Student: The target is a putative bacterial pterin-4-alpha-carbinolamine dehydratase: MVNYETQVCTACRADAPRATQTQIEDFLHEYPNWELLESEGIPQLVRGYTFKNYAEALKFTNLVADLSEREGHHPAILLEWGKVRVSWWTHKIRGLHENDFIMSAKTDQLYNP

The starting binder is a nanobody: QVQLQESGGGLVQAGGSLRLSCTTSGFTFNIVKLSWFRQAPGEEREFVGAIYRNANFAYYADSVKGRFTISRDNAKNTFYLQMNSLKTEDTAVYYCAARDIFSSSGNEYDYWGQGTQVTVSS

Structure prediction before any mutation:
Amino acid sequence: MVNYETQVCTACRADAPRATQTQIEDFLHEYPNWELLESEGIPQLVRGYTFKNYAEALKFTNLVADLSEREGHHPAILLEWGKVRVSWWTHKIRGLHENDFIMSAKTDQLYNP
Amino acid sequence: QVQLQESGGGLVQAGGSLRLSCTTSGFTFNIVKLSWFRQAPGEEREFVGAIYRNANFAYYADSVKGRFTISRDNAKNTFYLQMNSLKTEDTAVYYCAARDIFSSSGNEYDYWGQGTQVTVSS
Repeated sequence: MVNYETQVCTACRADAPRATQTQIEDFLHEYPNWELLESEGIPQLVRGYTFKNYAEALKFTNLVADLSEREGHHPAILLEWGKVRVSWWTHKIRGLHENDFIMSAKTDQLYNP
Repeated sequence: QVQLQESGGGLVQAGGSLRLSCTTSGFTFNIVKLSWFRQAPGEEREFVGAIYRNANFAYYADSVKGRFTISRDNAKNTFYLQMNSLKTEDTAVYYCAARDIFSSSGNEYDYWGQGTQVTVSS
């Protein structure tokens, strides 16, 4: 089993291959709280997190942003009252890369409801 | 609230085909995944397959791979289970289910239909 939460992101070249369907299926099997979304032909990993109020959601948002800066890989974060949606994909390849699996797993580690 | 309604169940001979439909209605804004489950008498409810609402990706239980196909028509708020090469072991009540992106567990489905009976005779 791959333990993504203990790994670190690596540089992704623009010509790096996208994650295969099998790799994506394996990830979603092991991390079933993550969902697959496709927008404008770009597959993304998405998870929604819930909180009791806006302040707790904001705190989580900032933790994700700090993680993103440390790893050099950045998500879309949607903050609403009591809810945060986090989306991971790799811009250079317009799709999914192992870094997105790593960051999805690390994002889960920040969530403490 | 989201409501789900299955249709298309019935009696079919082994080796035959049947197509089930599940129509969704209500506030579906946050629905991200649609699934089929089945339950035979005396058995626990079993996963059959799922399709993402907004991605071209479906996956299936091993027992039905290659025989069953899930598709969707988002314009009609309907998704389908095409069942081919049916076996007597496929006899069950089939349920459709929908998952909200904010559900607490990826294995949880927030909304369930009432079920439709599929009976495969030998």

All structures and binding outcomes here are computed rather than measured.

Numbering sequentially along each chain, binder Asn30 only grazes target Lys83. Is N30L a help, a hindrance, or neither?

Tutor: A large predicted hindrance, with no reliable bound pose. So faint a contact hardly explains that, though a hydrophobic side chain may be unwelcome near lysine's charge.

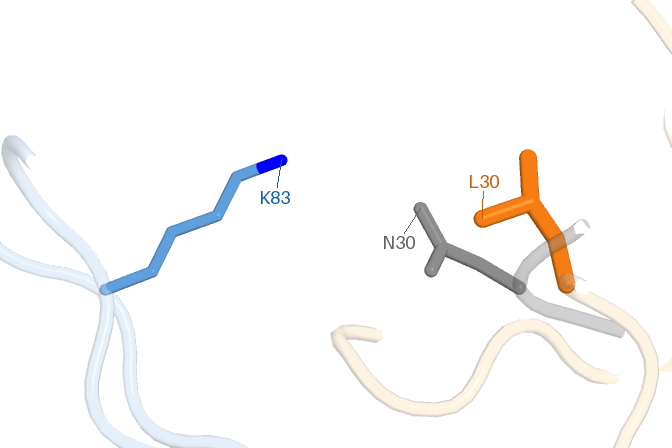
N30L beside target Lys83, with the old side chain gray, the new one orange and the target blue. These views use one predicted model apiece and draw its polar contacts as dashes; the description keeps to bonds found in a majority of the models.

Student: Binder Ala55 rests against target Leu36 and Leu37. How does the A55G variant stack up against the incumbent, our best design so far?

Tutor: Behind it in predicted binding, and its placement is uncertain. Glycine probably gives up a useful hydrophobic methyl group and loosens the CDR2 loop.

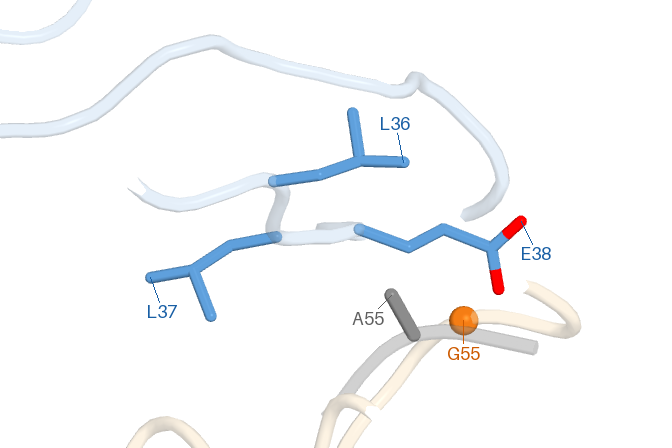
A55G with target Leu36, Leu37 and Glu38.

Student: Binder Asn56 just brushes target Glu38. Does N56K favor or disfavor binding?

Tutor: It is predicted to disfavor binding. Lysine near glutamate sounds attractive, but no dependable pose emerges, and the contacts leave the loss unexplained.

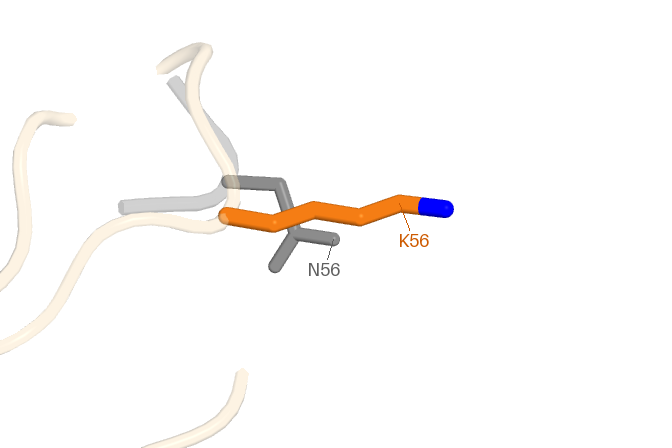
N56K, with no target residue near enough to draw.

Student: Binder Phe102, in CDR3, lies against target Gly48, Thr50 and Lys83. Which way does affinity move with F102N?

Tutor: Sharply downward in the prediction, with no settled pose. Glycine leaves room on a strand's surface for a flat ring, and small, polar asparagine probably cannot cover that patch.

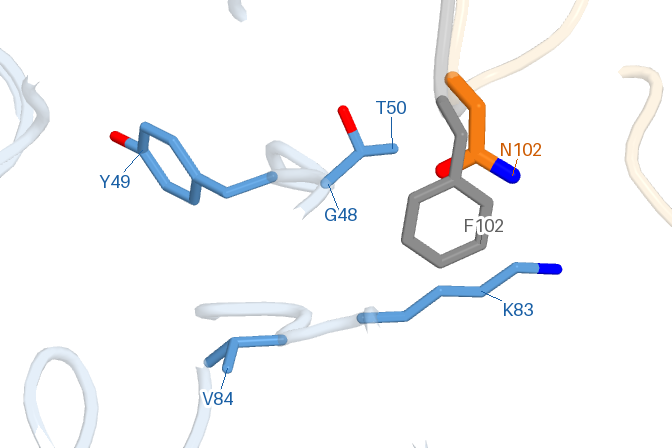
F102N with target Gly48, Tyr49, Thr50, Lys83 and Val84.

Student: Binder Phe57 touches Gln21, Glu25 and Leu28 on a target helix, plus strand residue Leu36. Would F57G strengthen the grip?

Tutor: No, the modelled grip weakens and the docking becomes uncertain. Removing the ring likely empties the space between helix and strand.

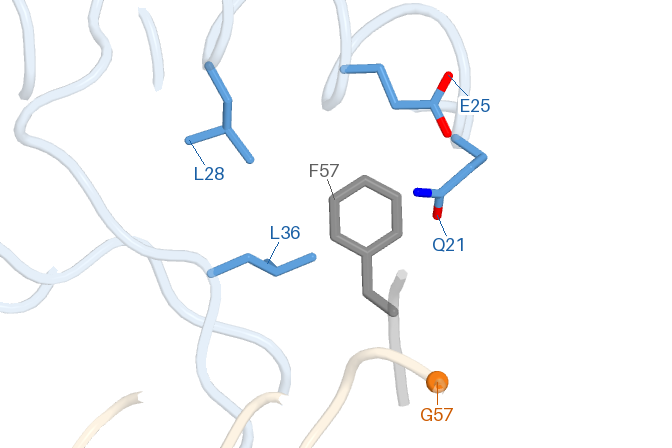
F57G with target Gln21, Glu25, Leu28 and Leu36.

Student: Back at binder Asn30, which grazes target Lys83, would N30Q raise or lower binding?

Tutor: Neither; expected binding is about unchanged. Glutamine grazes the same lysine, and may be tolerated where leucine is not because it remains polar.

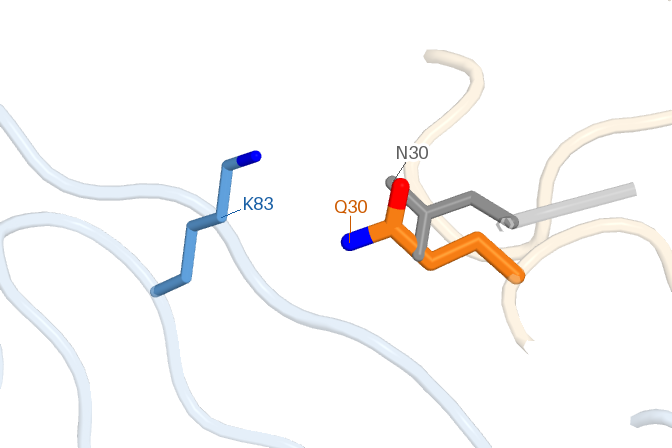
N30Q beside target Lys83.

Student: Binder Tyr52 sits against target Leu28, Glu35 and Leu36. What is your verdict on Y52H?

Tutor: Neither help nor hindrance in the prediction, so tyrosine stays. Histidine loses Leu28 but still touches Leu36, and hydrogen-bonds to that residue's backbone and to Glu35. Neighboring contacts also shift, and the polar gains plausibly offset the lost packing.

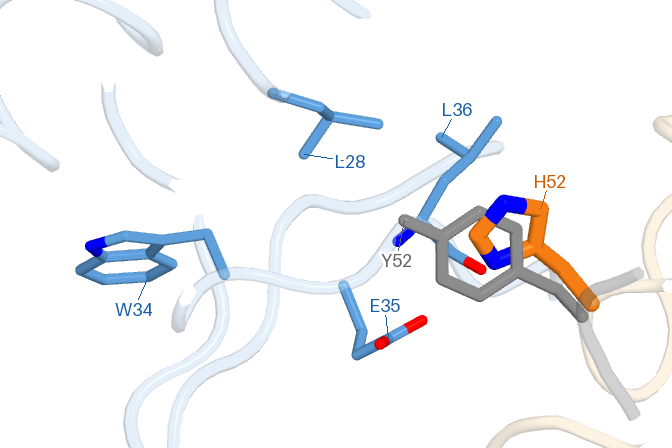
Y52H with target Leu28, Trp34, Glu35 and Leu36.

Student: Binder Arg99 presses against target Glu35 and forms a salt bridge with it. How does R99S compare with the incumbent?

Tutor: Far behind in computed binding, without a trustworthy pose. Serine is short and neutral, so losing the salt bridge is the likely cause.

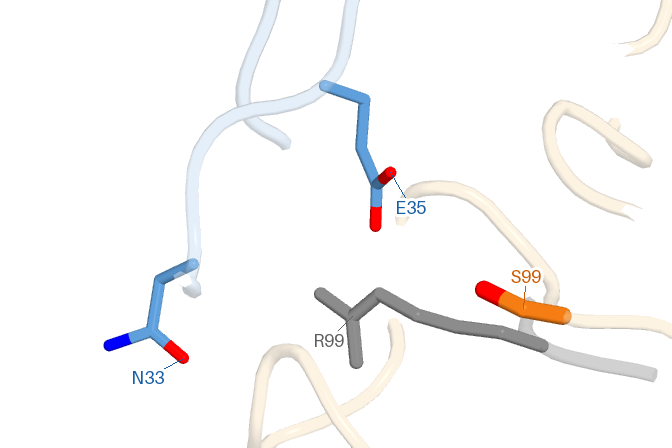
R99S with target Asn33 and Glu35.

Student: Does R99H, replacing that same partner of target Glu35, favor or disfavor binding?

Tutor: It strongly disfavors predicted binding, again leaving the pose unresolved. Histidine is larger than serine but mostly uncharged, which suggests this position needs arginine's reach and charge.

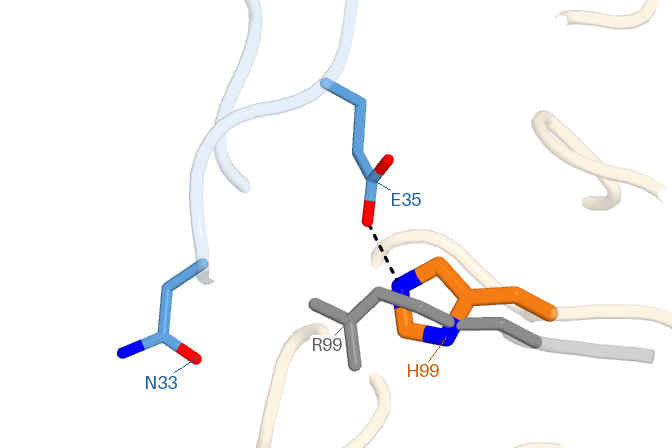
R99H with target Asn33 and Glu35.

Student: Binder Phe57 spans the target's helix and Leu36. Where does affinity go with F57N?

Tutor: Downward, by prediction, with no clear placement. Neither glycine nor asparagine substitutes for the ring, so the target's leucines probably want a broad hydrophobic partner.

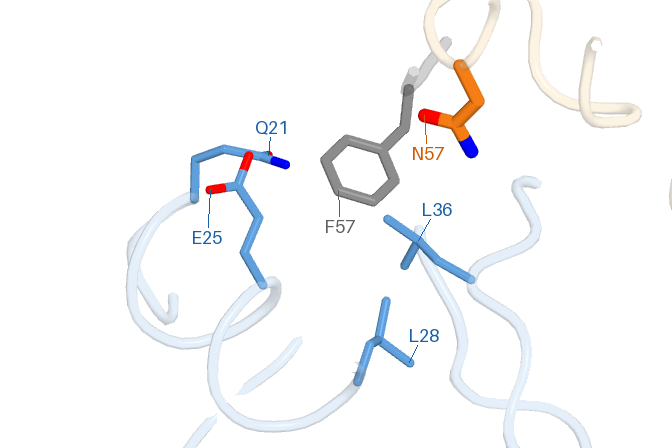
F57N with target Gln21, Glu25, Leu28 and Leu36.

Student: Binder Asn54 leans on target Leu37 and shares a backbone-to-backbone hydrogen bond with Glu38. Would N54R strengthen the grip?

Tutor: Yes, modelled binding strengthens, and this variant becomes the incumbent. Arginine keeps both contacts, while binder Phe102 now also reaches target Tyr49. A longer side chain may cover Leu37 better, though the contacts do not settle the cause.

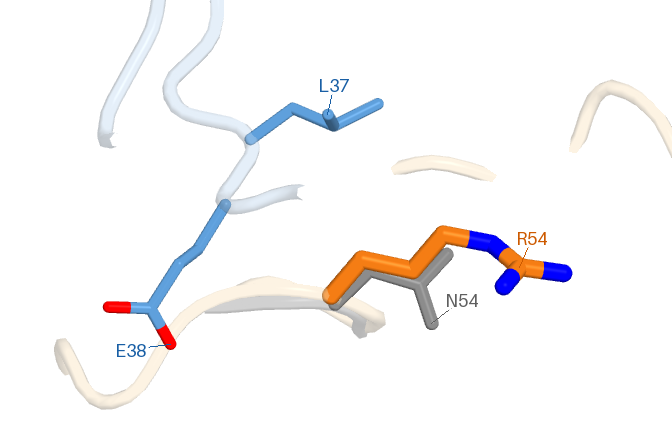
N54R with target Leu37 and Glu38.

Student: Binder Lys33 also forms a salt bridge with target Glu35. Would K33R raise or lower binding relative to the new incumbent?

Tutor: Raise it, the prediction says, so K33R is carried forward with N54R. Arginine keeps the bridge, lies against Glu35 and hydrogen-bonds to the backbone of target Pro32. Its branched tip can serve several partners, which apparently outweighs the packing lost between binder Ala55 and target Leu37, and between binder Arg99 and target Glu35.

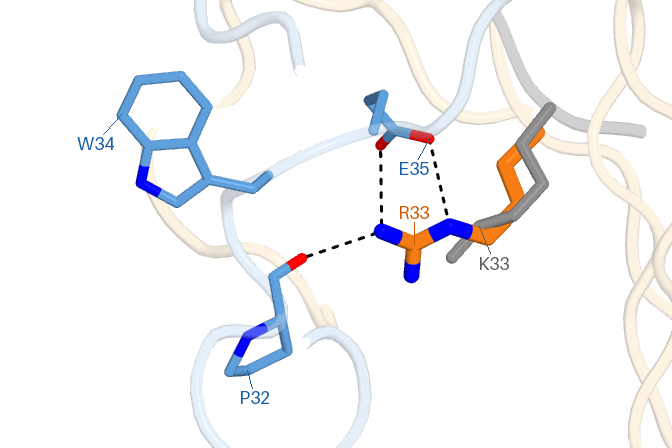
K33R with target Pro32, Trp34 and Glu35.

Student: Binder Ser105 makes only glancing contact with target Asn33. Does S105Y help, hinder, or neither?

Tutor: Neither, really, in predicted binding, so serine stays. Tyrosine makes the same glancing contact, suggesting its ring finds little to hold.

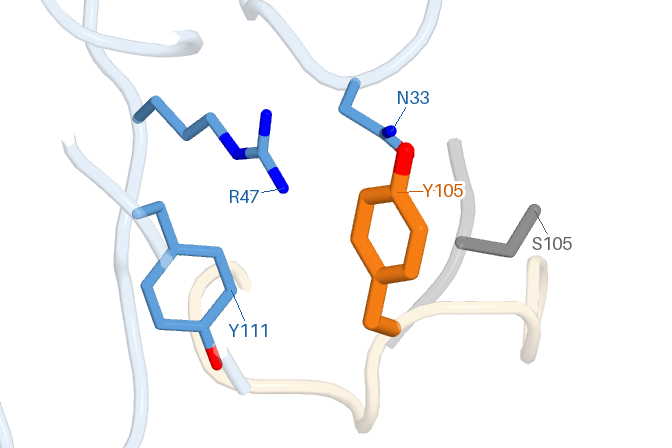
S105Y with target Asn33, Arg47 and Tyr111.

Student: Binder Arg33 now engages target Pro32 and Glu35. How does the R33S variant stack up?

Tutor: Far behind the incumbent in modelled binding. Serine hydrogen-bonds to Glu35 but loses the salt bridge and the bond to Pro32, while binder Phe57 trades target Leu28 for Gln21 and Ile24. A short, neutral donor seems a poor substitute for a long, charged one.

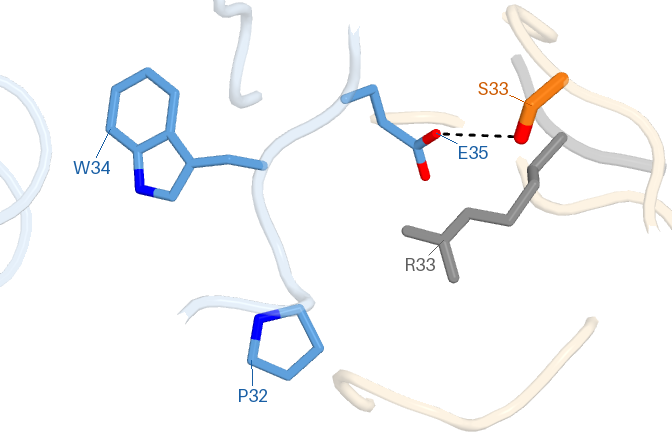
R33S with target Pro32, Trp34 and Glu35.

Student: Binder Gly106 hydrogen-bonds through its backbone to target Asn33. Does G106Q favor or disfavor binding?

Tutor: It is predicted to do neither, and glycine stays. Glutamine keeps that bond and touches target Pro32, while binder Arg99 gains a hydrogen bond to target Asn33. Extra contacts need not improve a design.

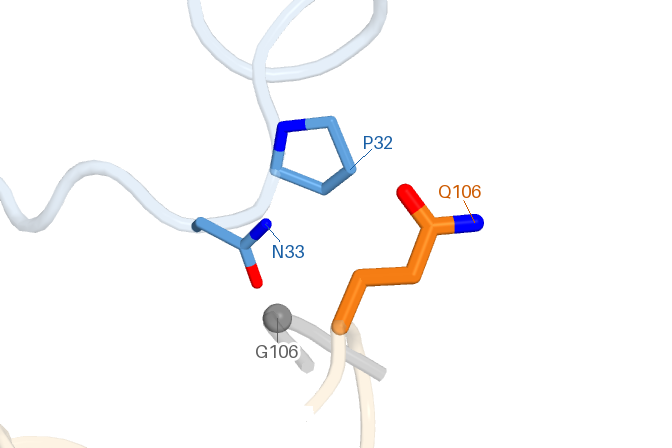
G106Q with target Pro32 and Asn33.

Student: In the incumbent, binder Asn30 has no consistent contact with the target. Which direction does affinity move with N30D?

Tutor: Upward in the prediction, and the change joins the incumbent. Aspartate lightly touches target Lys83 and Arg85, and binder Phe29 settles against Arg85. Attraction to those positive charges could act without close contact, which would fit neutral glutamine changing little and hydrophobic leucine faring badly.

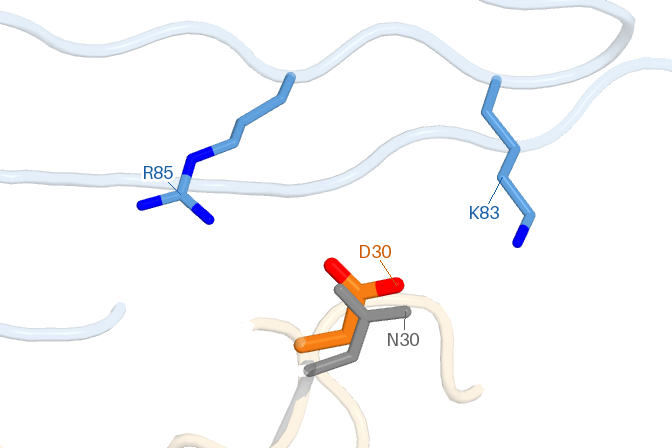
N30D with target Lys83 and Arg85.

Student: With binder Phe29 now against target Arg85, would F29S strengthen the grip?

Tutor: No, expected binding stays roughly where it is, and phenylalanine remains. Serine makes no lasting target contact, so the ring's packing probably contributes little.

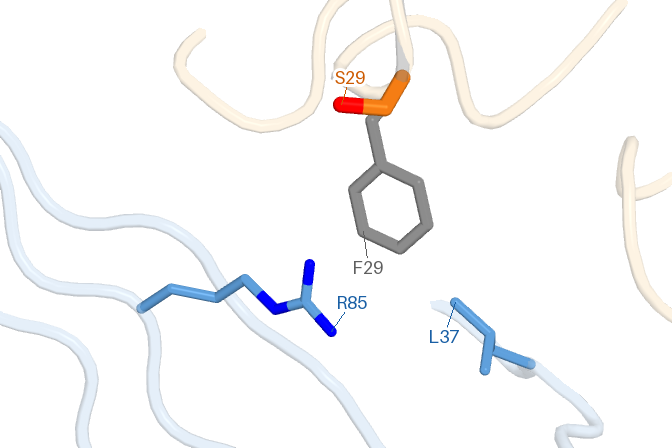
F29S with target Leu37 and Arg85.

Student: Binder Arg54 touches target Leu37 and bonds backbone to backbone with Glu38. Would R54Y raise or lower binding?

Tutor: Neither, by prediction, so arginine stays. Tyrosine preserves both contacts, though binder Phe29 leaves target Arg85. Since tyrosine matches arginine, the earlier gain over asparagine more likely reflects size than charge.

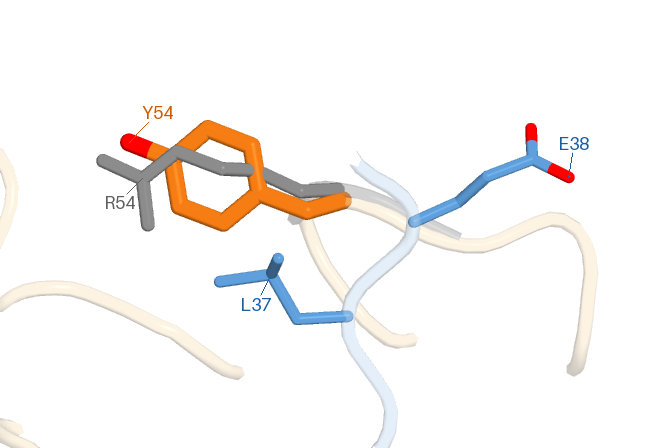
R54Y with target Leu37 and Glu38.

Student: Binder Gly106 still has its backbone bond to target Asn33. What is your verdict on G106L?

Tutor: A predicted hindrance. Leucine rests against target Asn33 but loses the backbone bond, although binder Arg99 gains a hydrogen bond to that residue. Glutamine keeps the backbone bond and is tolerated, so its loss is a likelier cause than bulk alone.

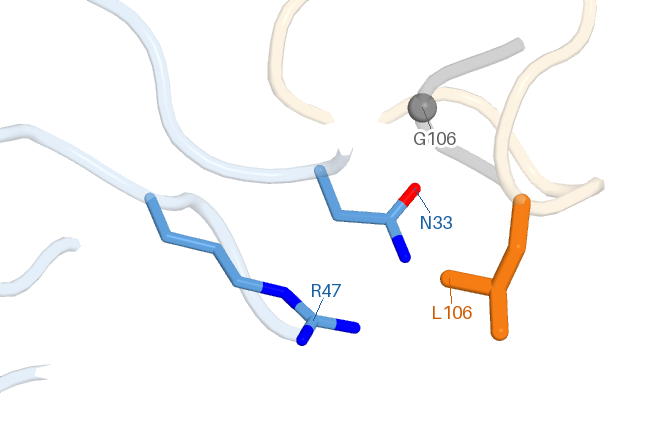
G106L with target Asn33 and Arg47, the old binder superimposed on the new pose.

Student: Which design is best overall?

Tutor: The one carrying N30D, K33R and N54R, which has a confidently modelled interface and is predicted to bind far better than the start: QVQLQESGGGLVQAGGSLRLSCTTSGFTFDIVRLSWFRQAPGEEREFVGAIYRRANFAYYADSVKGRFTISRDNAKNTFYLQMNSLKTEDTAVYYCAARDIFSSSGNEYDYWGQGTQVTVSS

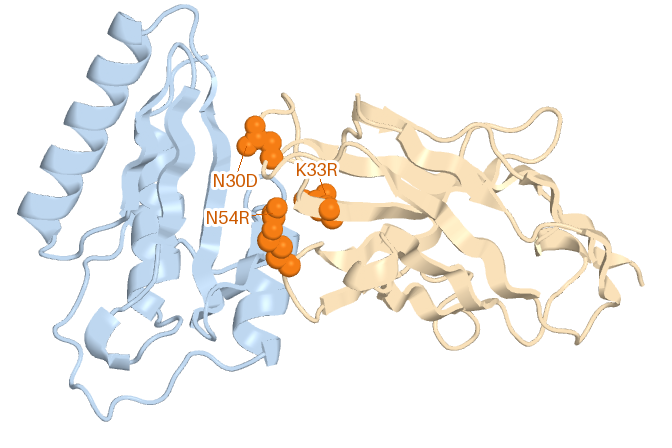
The whole final complex, with the target pale blue, the binder pale orange and the changed side chains as orange spheres.

Student: What does this target want from a binder?

Tutor: The predictions favor long, positive side chains around target Glu35, with arginine at binder positions 33 and 99. They also favor phenylalanine at binder 102, over target Gly48 and its neighbors, and at binder 57, against target Leu28 and Leu36. Along target Leu36 to Glu38, they prefer alanine to glycine at binder 55 and a large residue, arginine or tyrosine, at 54, while 52 accepts tyrosine or histidine. Aspartate at binder 30 suits target Lys83 and Arg85.

In the binder, the predictions argue against short or neutral replacements for the arginines at 33 and 99, removing the rings at 57 and 102, leucine at 30, lysine at 56, and any residue at 106 that sacrifices the backbone bond to target Asn33.